The target is a SnoaL-like domain-containing protein from Actinomycetes.

Target sequence: MSDQAAIQAVLNDSYQAWEAGDADGMVADYTEDATAVMPGSLRTGRDMIRDNMAQAFEGPLKGSSTWNKQLSFRLVGRDAAIVISESGILFPGETEVPDARKVHATWLFEKRDGRWLIAAYHNSPAQPLE

Starting nanobody, numbered sequentially along the chain: EVQLLESGGGEVQPGGSLRLSCAASGFTLDNYMLSWYRQAPGKQREWVSTIINERSISYAESVKGRFTISRDNAKNTLYLQMSSLRAEDTAVYYCAKWDDAYAWFNEEGISWGQGTLVTVKP

Computed backbone of the complex, before any changes:
Amino acid sequence: MSDQAAIQAVLNDSYQAWEAGDADGMVADYTEDATAVMPGSLRTGRDMIRDNMAQAFEGPLKGSSTWNKQLSFRLVGRDAAIVISESGILFPGETEVPDARKVHATWLFEKRDGRWLIAAYHNSPAQPLE
Amino acid sequence: EVQLLESGGGEVQPGGSLRLSCAASGFTLDNYMLSWYRQAPGKQREWVSTIINERSISYAESVKGRFTISRDNAKNTLYLQMSSLRAEDTAVYYCAKWDDAYAWFNEEGISWGQGTLVTVKP
Repeated sequence: MSDQAAIQAVLNDSYQAWEAGDADGMVADYTEDATAVMPGSLRTGRDMIRDNMAQAFEGPLKGSSTWNKQLSFRLVGRDAAIVISESGILFPGETEVPDARKVHATWLFEKRDGRWLIAAYHNSPAQPLE
Repeated sequence: EVQLLESGGGEVQPGGSLRLSCAASGFTLDNYMLSWYRQAPGKQREWVSTIINERSISYAESVKGRFTISRDNAKNTLYLQMSSLRAEDTAVYYCAKWDDAYAWFNEEGISWGQGTLVTVKP
């Protein structure tokens, strides 16, 4: 399996866990010290990310899924990779994510012992804020 | 600036009904995820309901079937119709605008109202 295919499988497993409301599954392939950064927010560590999402799945993200379109993939040496996606949250009853709620996301991957793991996530709105 | 002003709280008998309103200013409702939360004395704030549009509505299990969230975009107002009220529904109710639609939940990106007290008499 190519590195690109393996990294896509990591992301797809995380997306499927989100749809199931499974916070443990969502972060299963994150590094222990992974970070997530969004406007106004910093989450440090896989445990903090997992706990935040467990609460969200029992609240405003209940029944949601993610929409994701990979825009680019590149290796950085042998043991790191960067994926850029256009992404959004798809809520119950929606068939598409409106442009106003789309982001560009950077995913940083690290290969450890032959296994690709998510080491960092950072996003920014895909549209200018009003 | 973004402002959310709740009203409609008060005292009610068990089994009664109330309609809460949240008047919004500084933004238009129709492109935002909007929620109700509540906080009972001595408890953490808990999620009650969320609306994105008329087809995308969710409820906490504790209120499902008794509460109805809606909005009127022409009046820029969010509503919570509460029925079959119980003592455990006593709380300060908060309107919330969720600024963070950015593929992850972020409580720090929520704009909160001041709250309106609902008391269900014993």

All structures and outcomes below are computed predictions, and none has been confirmed by experiment.

## Variant 1: R55→I

The mutation R55→I, in the binder's CDR2, leaves the ranking about the same. Arginine only grazes target P92 and G93, whereas isoleucine rests against G93; elsewhere, binder W104 loses contact with target M53. The positive charge appears to contribute little, and the starting design remains the parent sequence.

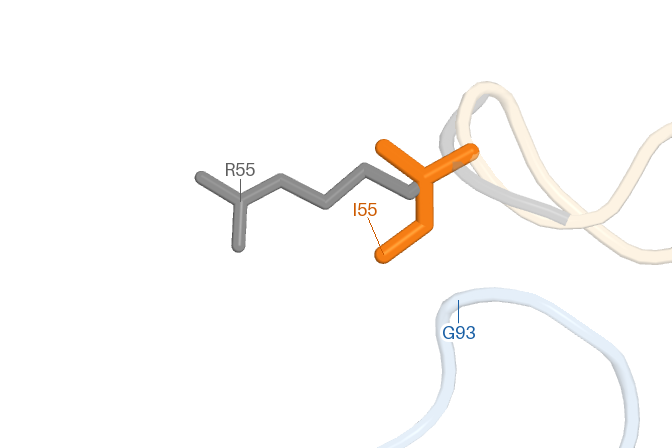
R55→I beside target G93, with the old side chain in gray, the new one in orange and the target in blue. These views use one predicted model apiece and draw its polar contacts as dashes; some don't hold up in repeat predictions, and the text doesn't count them.

## Variant 2: S56→Y and F105→H

Combining S56→Y in CDR2 with F105→H in CDR3 gives a variant that scores far below the parent sequence. Originally, S56 hydrogen-bonds to the backbone of target P92, and F105 lies against target A56, P60 and L61. The variant cannot be placed reliably on the target. Crowding at 56 or added polarity at 105 could be responsible, but their effects cannot be separated. Both mutations are dropped.

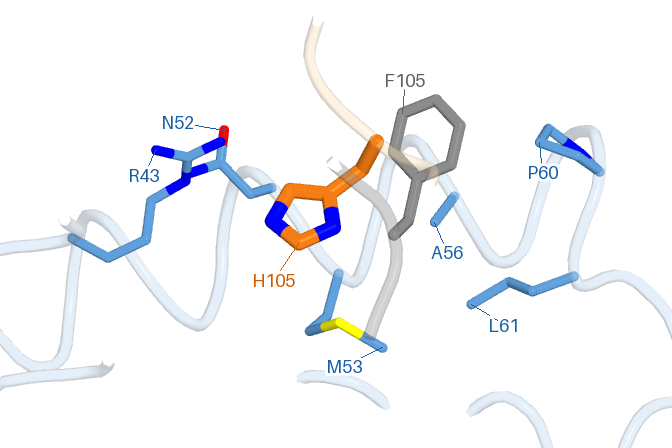
F105→H with target residues including A56, P60 and L61.

## Variant 3: I52→W

With I52→W in CDR2, the design scores about level with the parent sequence. Isoleucine contacts target F91, while tryptophan meets target R101 instead. Binder S56 also trades its hydrogen bond to target P92 for contact with E94. The larger side chain seems to exchange interactions without net benefit, so I52 stays.

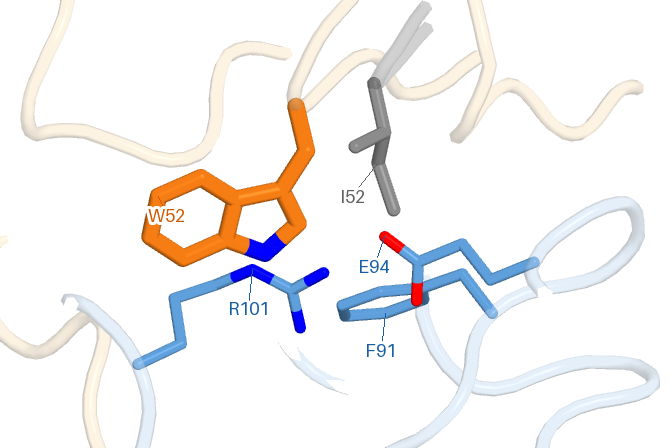
I52→W with target F91, E94 and R101.

## Variant 4: M33→I

The CDR1 mutation M33→I ranks higher than the parent sequence. Isoleucine preserves methionine's contact with target F91 and adds one with R101. A branched, less flexible side chain may fit this surface more snugly, enough to offset a new approach of like charges between binder K64 and target K62. This variant becomes the parent sequence.

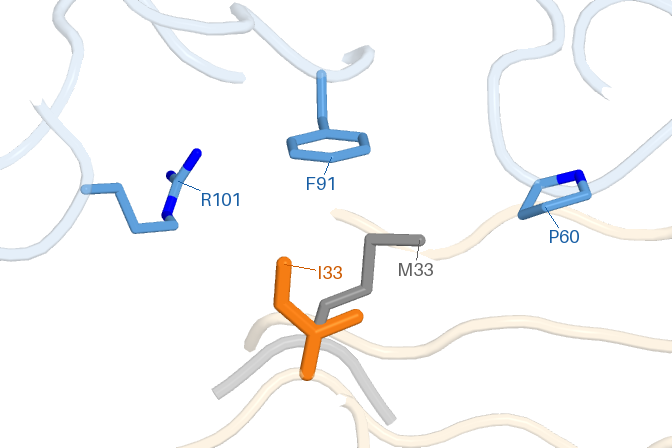
M33→I with target P60, F91 and R101.

## Variant 5: F105→W

A design carrying F105→W in CDR3 is expected to bind about as strongly as the parent sequence. The ring leaves target A56, P60 and L61 for A36, M38, R43, I49 and M53, much of the pocket that binder W104 occupies in the starting design. One largely hydrophobic setting apparently substitutes for another, and F105 is retained.

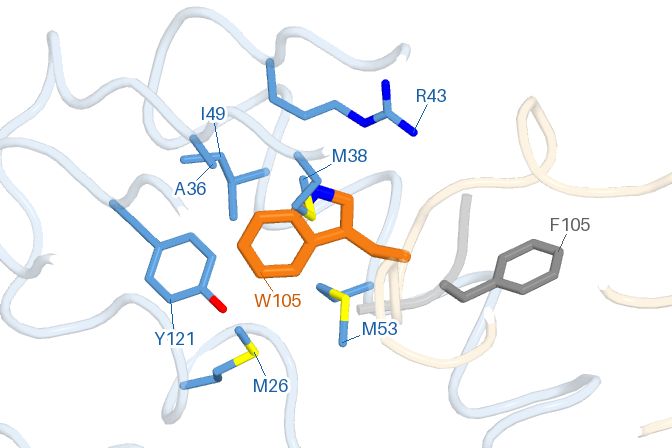
F105→W among target residues including A36, M38, R43, I49 and M53.

## Variant 6: Y59→D

Introducing Y59→D into CDR2 makes little difference to the score. Aspartate could in principle pair with target K62, but like tyrosine it only brushes that residue. Binder W104 exchanges target Y30 for W18, and binder N106 loses a hydrogen bond to the backbone of target P39. The mutation is not kept.

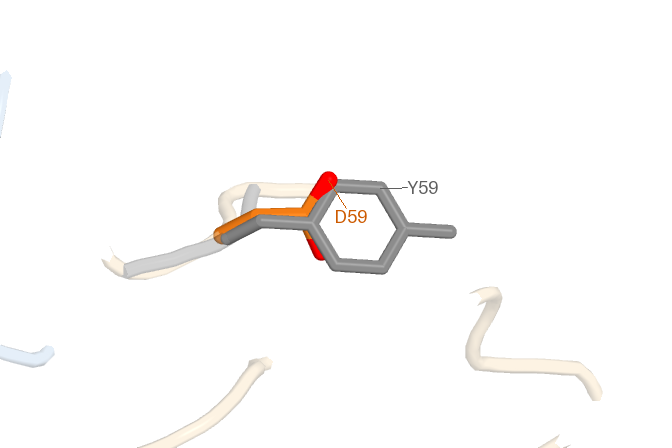
Y59→D, with no target residue near enough to be drawn.

## Variant 7: I57→T and N106→Q

Together, I57→T in CDR2 and N106→Q in CDR3 make a design that is superior by the score. Neither residue at 57 holds a steady target contact. At 106, glutamine, longer by one methylene group, hydrogen-bonds to target S41 in place of the P39 backbone.

Neighbouring contacts change too. Binder Y102 gains a hydrogen bond to the backbone of target A100, and the backbone of binder A103 gains one to target R43. Binder W104 swaps target Y30 for W18, binder W98 leaves target F91, and binder K64 is no longer close to target K62. Better hydrogen bonding along CDR3 is a plausible explanation, although neither mutation is tested alone. Both enter the parent sequence.

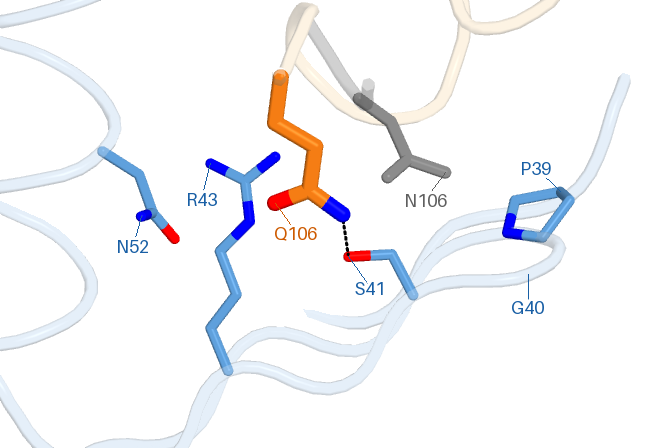
N106→Q with target P39, G40, S41, R43 and N52.

## Variant 8: Y59→Q

The CDR2 mutation Y59→Q ranks alongside the parent sequence. Glutamine makes the same glancing contact with target K62 as tyrosine. Aromatic, acidic and neutral polar residues all score similarly here, suggesting that this side chain matters little to the interface. Y59 stays.

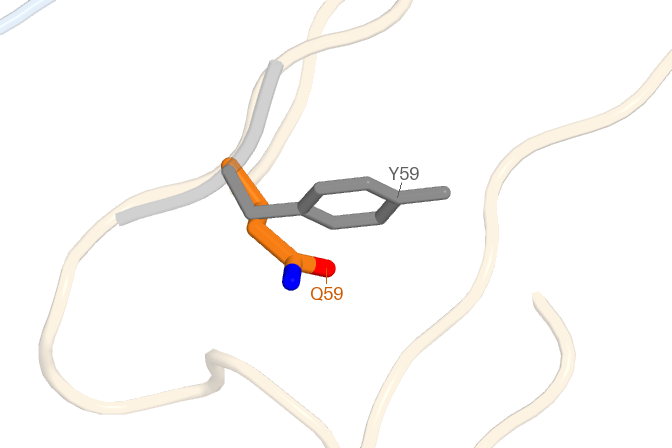
Y59→Q, with no target residue within drawing distance.

## Variant 9: I52→Y

With I52→Y in CDR2, the nanobody is expected to be a stronger binder. Tyrosine keeps the contact with target F91, adds P60 and P92, and hydrogen-bonds to the P60 backbone. Next door, binder N53 gains a hydrogen bond to target E94. Since tryptophan brings no gain here, the benefit probably comes from the ring's fit and its hydroxyl rather than from bulk alone. Y52 is carried forward.

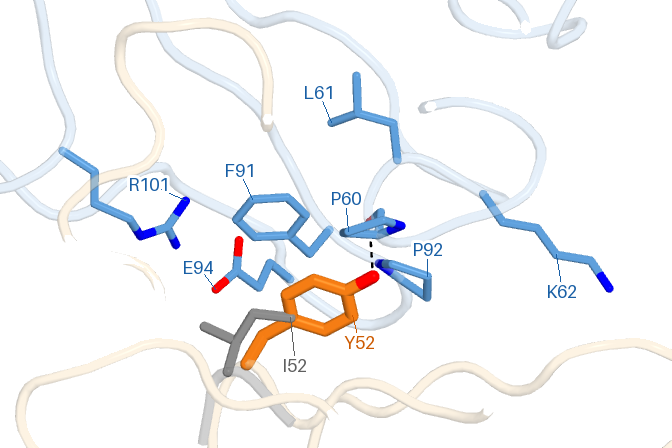
I52→Y with target residues including P60, F91, P92 and E94.

## Variant 10: A101→V

The CDR3 mutation A101→V scores above the parent sequence. Alanine scarcely reaches target I89, F91 and R101, while valine settles against target R101. Its two extra carbons likely fill a small gap beside the arginine, whose long side chain offers nonpolar surface despite its charged tip. V101 joins the parent sequence.

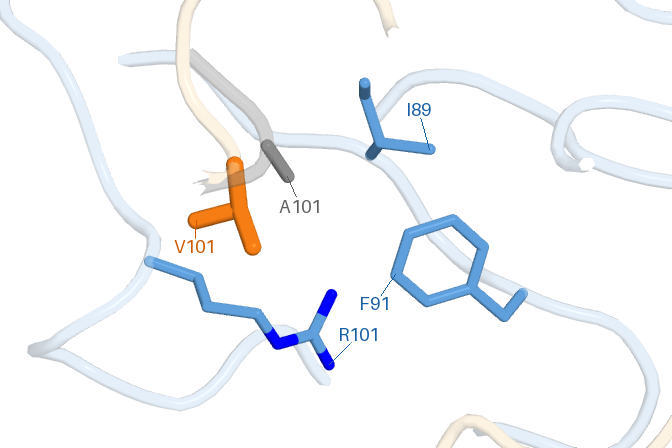
Binder A101→V with target I89, F91 and R101.

## Variant 11: Y102→I

Making the CDR3 mutation Y102→I yields a design that ranks far lower. Isoleucine still contacts target P39, R101, V103 and P125, and its backbone still hydrogen-bonds to N123. However, tyrosine's bond to the target A100 backbone is absent, and a new bond from the binder W104 backbone to target R43 does not compensate. Touching the same neighbours is apparently no substitute for the broad ring and its hydroxyl. Y102 is retained.

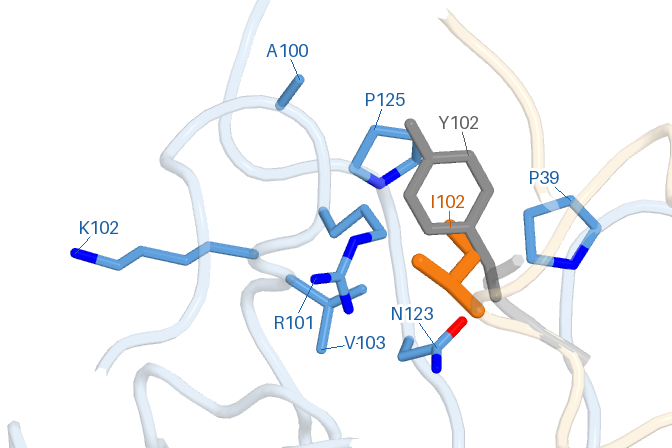
Y102→I with target residues including P39, A100, V103, N123 and P125.

## Variant 12: T57→V

The score is essentially unmoved by T57→V in CDR2. These similarly shaped residues both skim target P92, so the threonine hydroxyl appears dispensable. Binder Q106 loses a hydrogen bond to target R43 while gaining one to the G40 backbone and packing against S41. The parent sequence keeps T57.

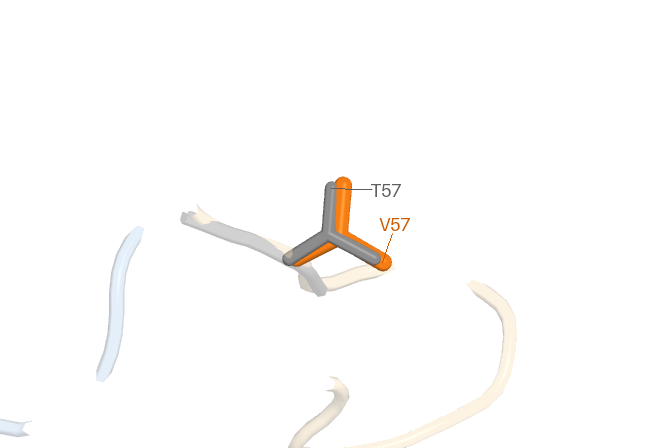
T57→V, with no target residue close enough to appear.

## Variant 13: Y52→L and Y102→N

The pairing of Y52→L in CDR2 and Y102→N in CDR3 is far inferior by the score. Leucine contacts target F91 and E94 but gives up P60 and P92, including the P60 hydrogen bond, and binder N53 loses its bond to E94. Asparagine keeps target V103 and N123 and hydrogen-bonds to the R101 backbone, but sheds the remaining packing and the A100 bond. Either loss could contribute, and both tyrosines stay.

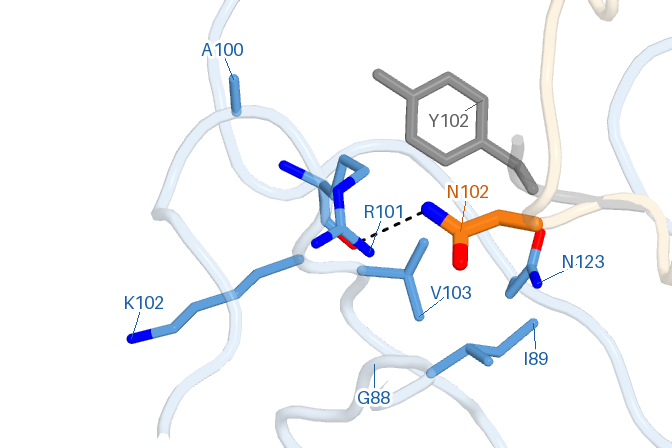
Y102→N with target residues including A100, R101, V103 and N123.

## Variant 14: S58→R and Y102→Q

A nanobody with S58→R in CDR2 and Y102→Q in CDR3 is expected to be a much weaker binder. Arginine hydrogen-bonds to the target K62 backbone and leans on P92, where serine hardly makes contact. Glutamine, however, retains only target V103 and N123. Binder W47 also loses target E58 and K62, and binder Y59 loses its backbone bond to K62, although binder F105 and Q106 gain contacts with target R43 and S41, respectively. Variant 11 makes the loss of Y102 the likely cause, but R58 may share in it. Neither mutation is kept.

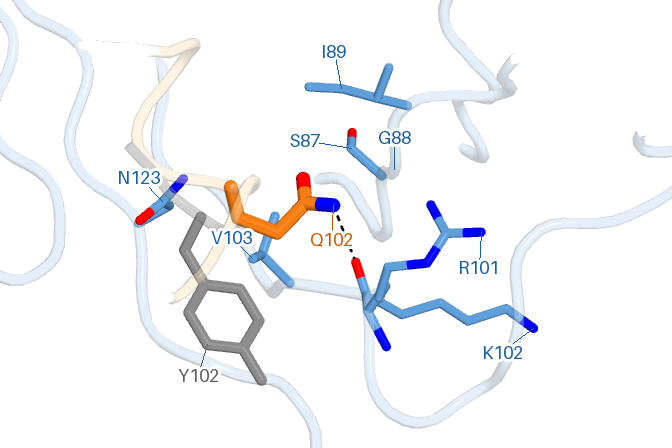
Y102→Q with target residues including I89, R101, V103 and N123.

## Variant 15: D100→V

The CDR3 mutation D100→V scores far below the parent sequence. Aspartate only grazes target P39, and valine has no lasting target contact. Elsewhere, binder W98 and V101 gain target F91 and binder W104 gains target A36, while binder W47 loses target E58 and K62 and binder Y52 loses its packing against target P60. The direct contacts do not explain so large a fall; aspartate may help shape the loop. D100 is retained.

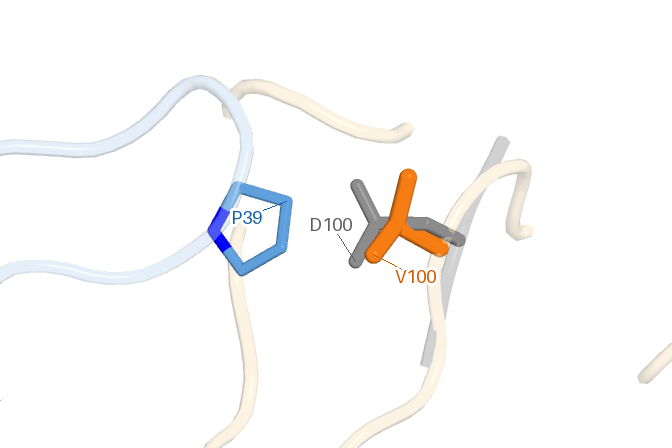
D100→V beside target P39.

## The final design and the target's preferences

The best design is variant 10, which carries M33→I, I52→Y, I57→T, A101→V and N106→Q. It ranks far higher than the start, and its interface is predicted with confidence.

Final sequence: EVQLLESGGGEVQPGGSLRLSCAASGFTLDNYILSWYRQAPGKQREWVSTIYNERSTSYAESVKGRFTISRDNAKNTLYLQMSSLRAEDTAVYYCAKWDDVYAWFQEEGISWGQGTLVTVKP

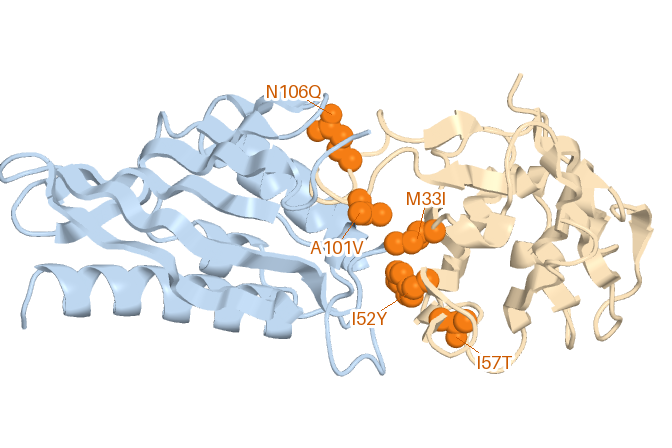
The final complex, with the target in pale blue, the binder in pale orange and side chains that differ from the start as orange spheres.

The predictions favor an interface built around aromatic side chains in CDR3. Binder Y102 covers target P39, R101, V103 and P125 while hydrogen-bonding to A100 and N123. W104 fills the pocket lined by target W18, M26, M38, R43, M53 and Y121, although no replacement is tested. F105 meets target P60, L61, I89 and F91, and tryptophan is tolerated at that position in an earlier parent sequence.

Around this core, the predictions favor branched hydrophobic residues at binder 33 and 101, facing target F91 and R101, and tyrosine at 52 for both packing and hydrogen bonding. Q106, favored in combination with T57, supplies an amide that reaches target S41 and R43. From the framework, W47 lies along the target stretch from E58 to K62, and E61 forms a salt bridge with K62.

The mutations tried singly at binder 55, 57 and 59 offer little. Changes to avoid, by these predictions, are replacing Y102 with a smaller nonaromatic residue, combining S56→Y with F105→H, and putting valine in place of D100, a residue that seems to matter despite its marginal contact with the target.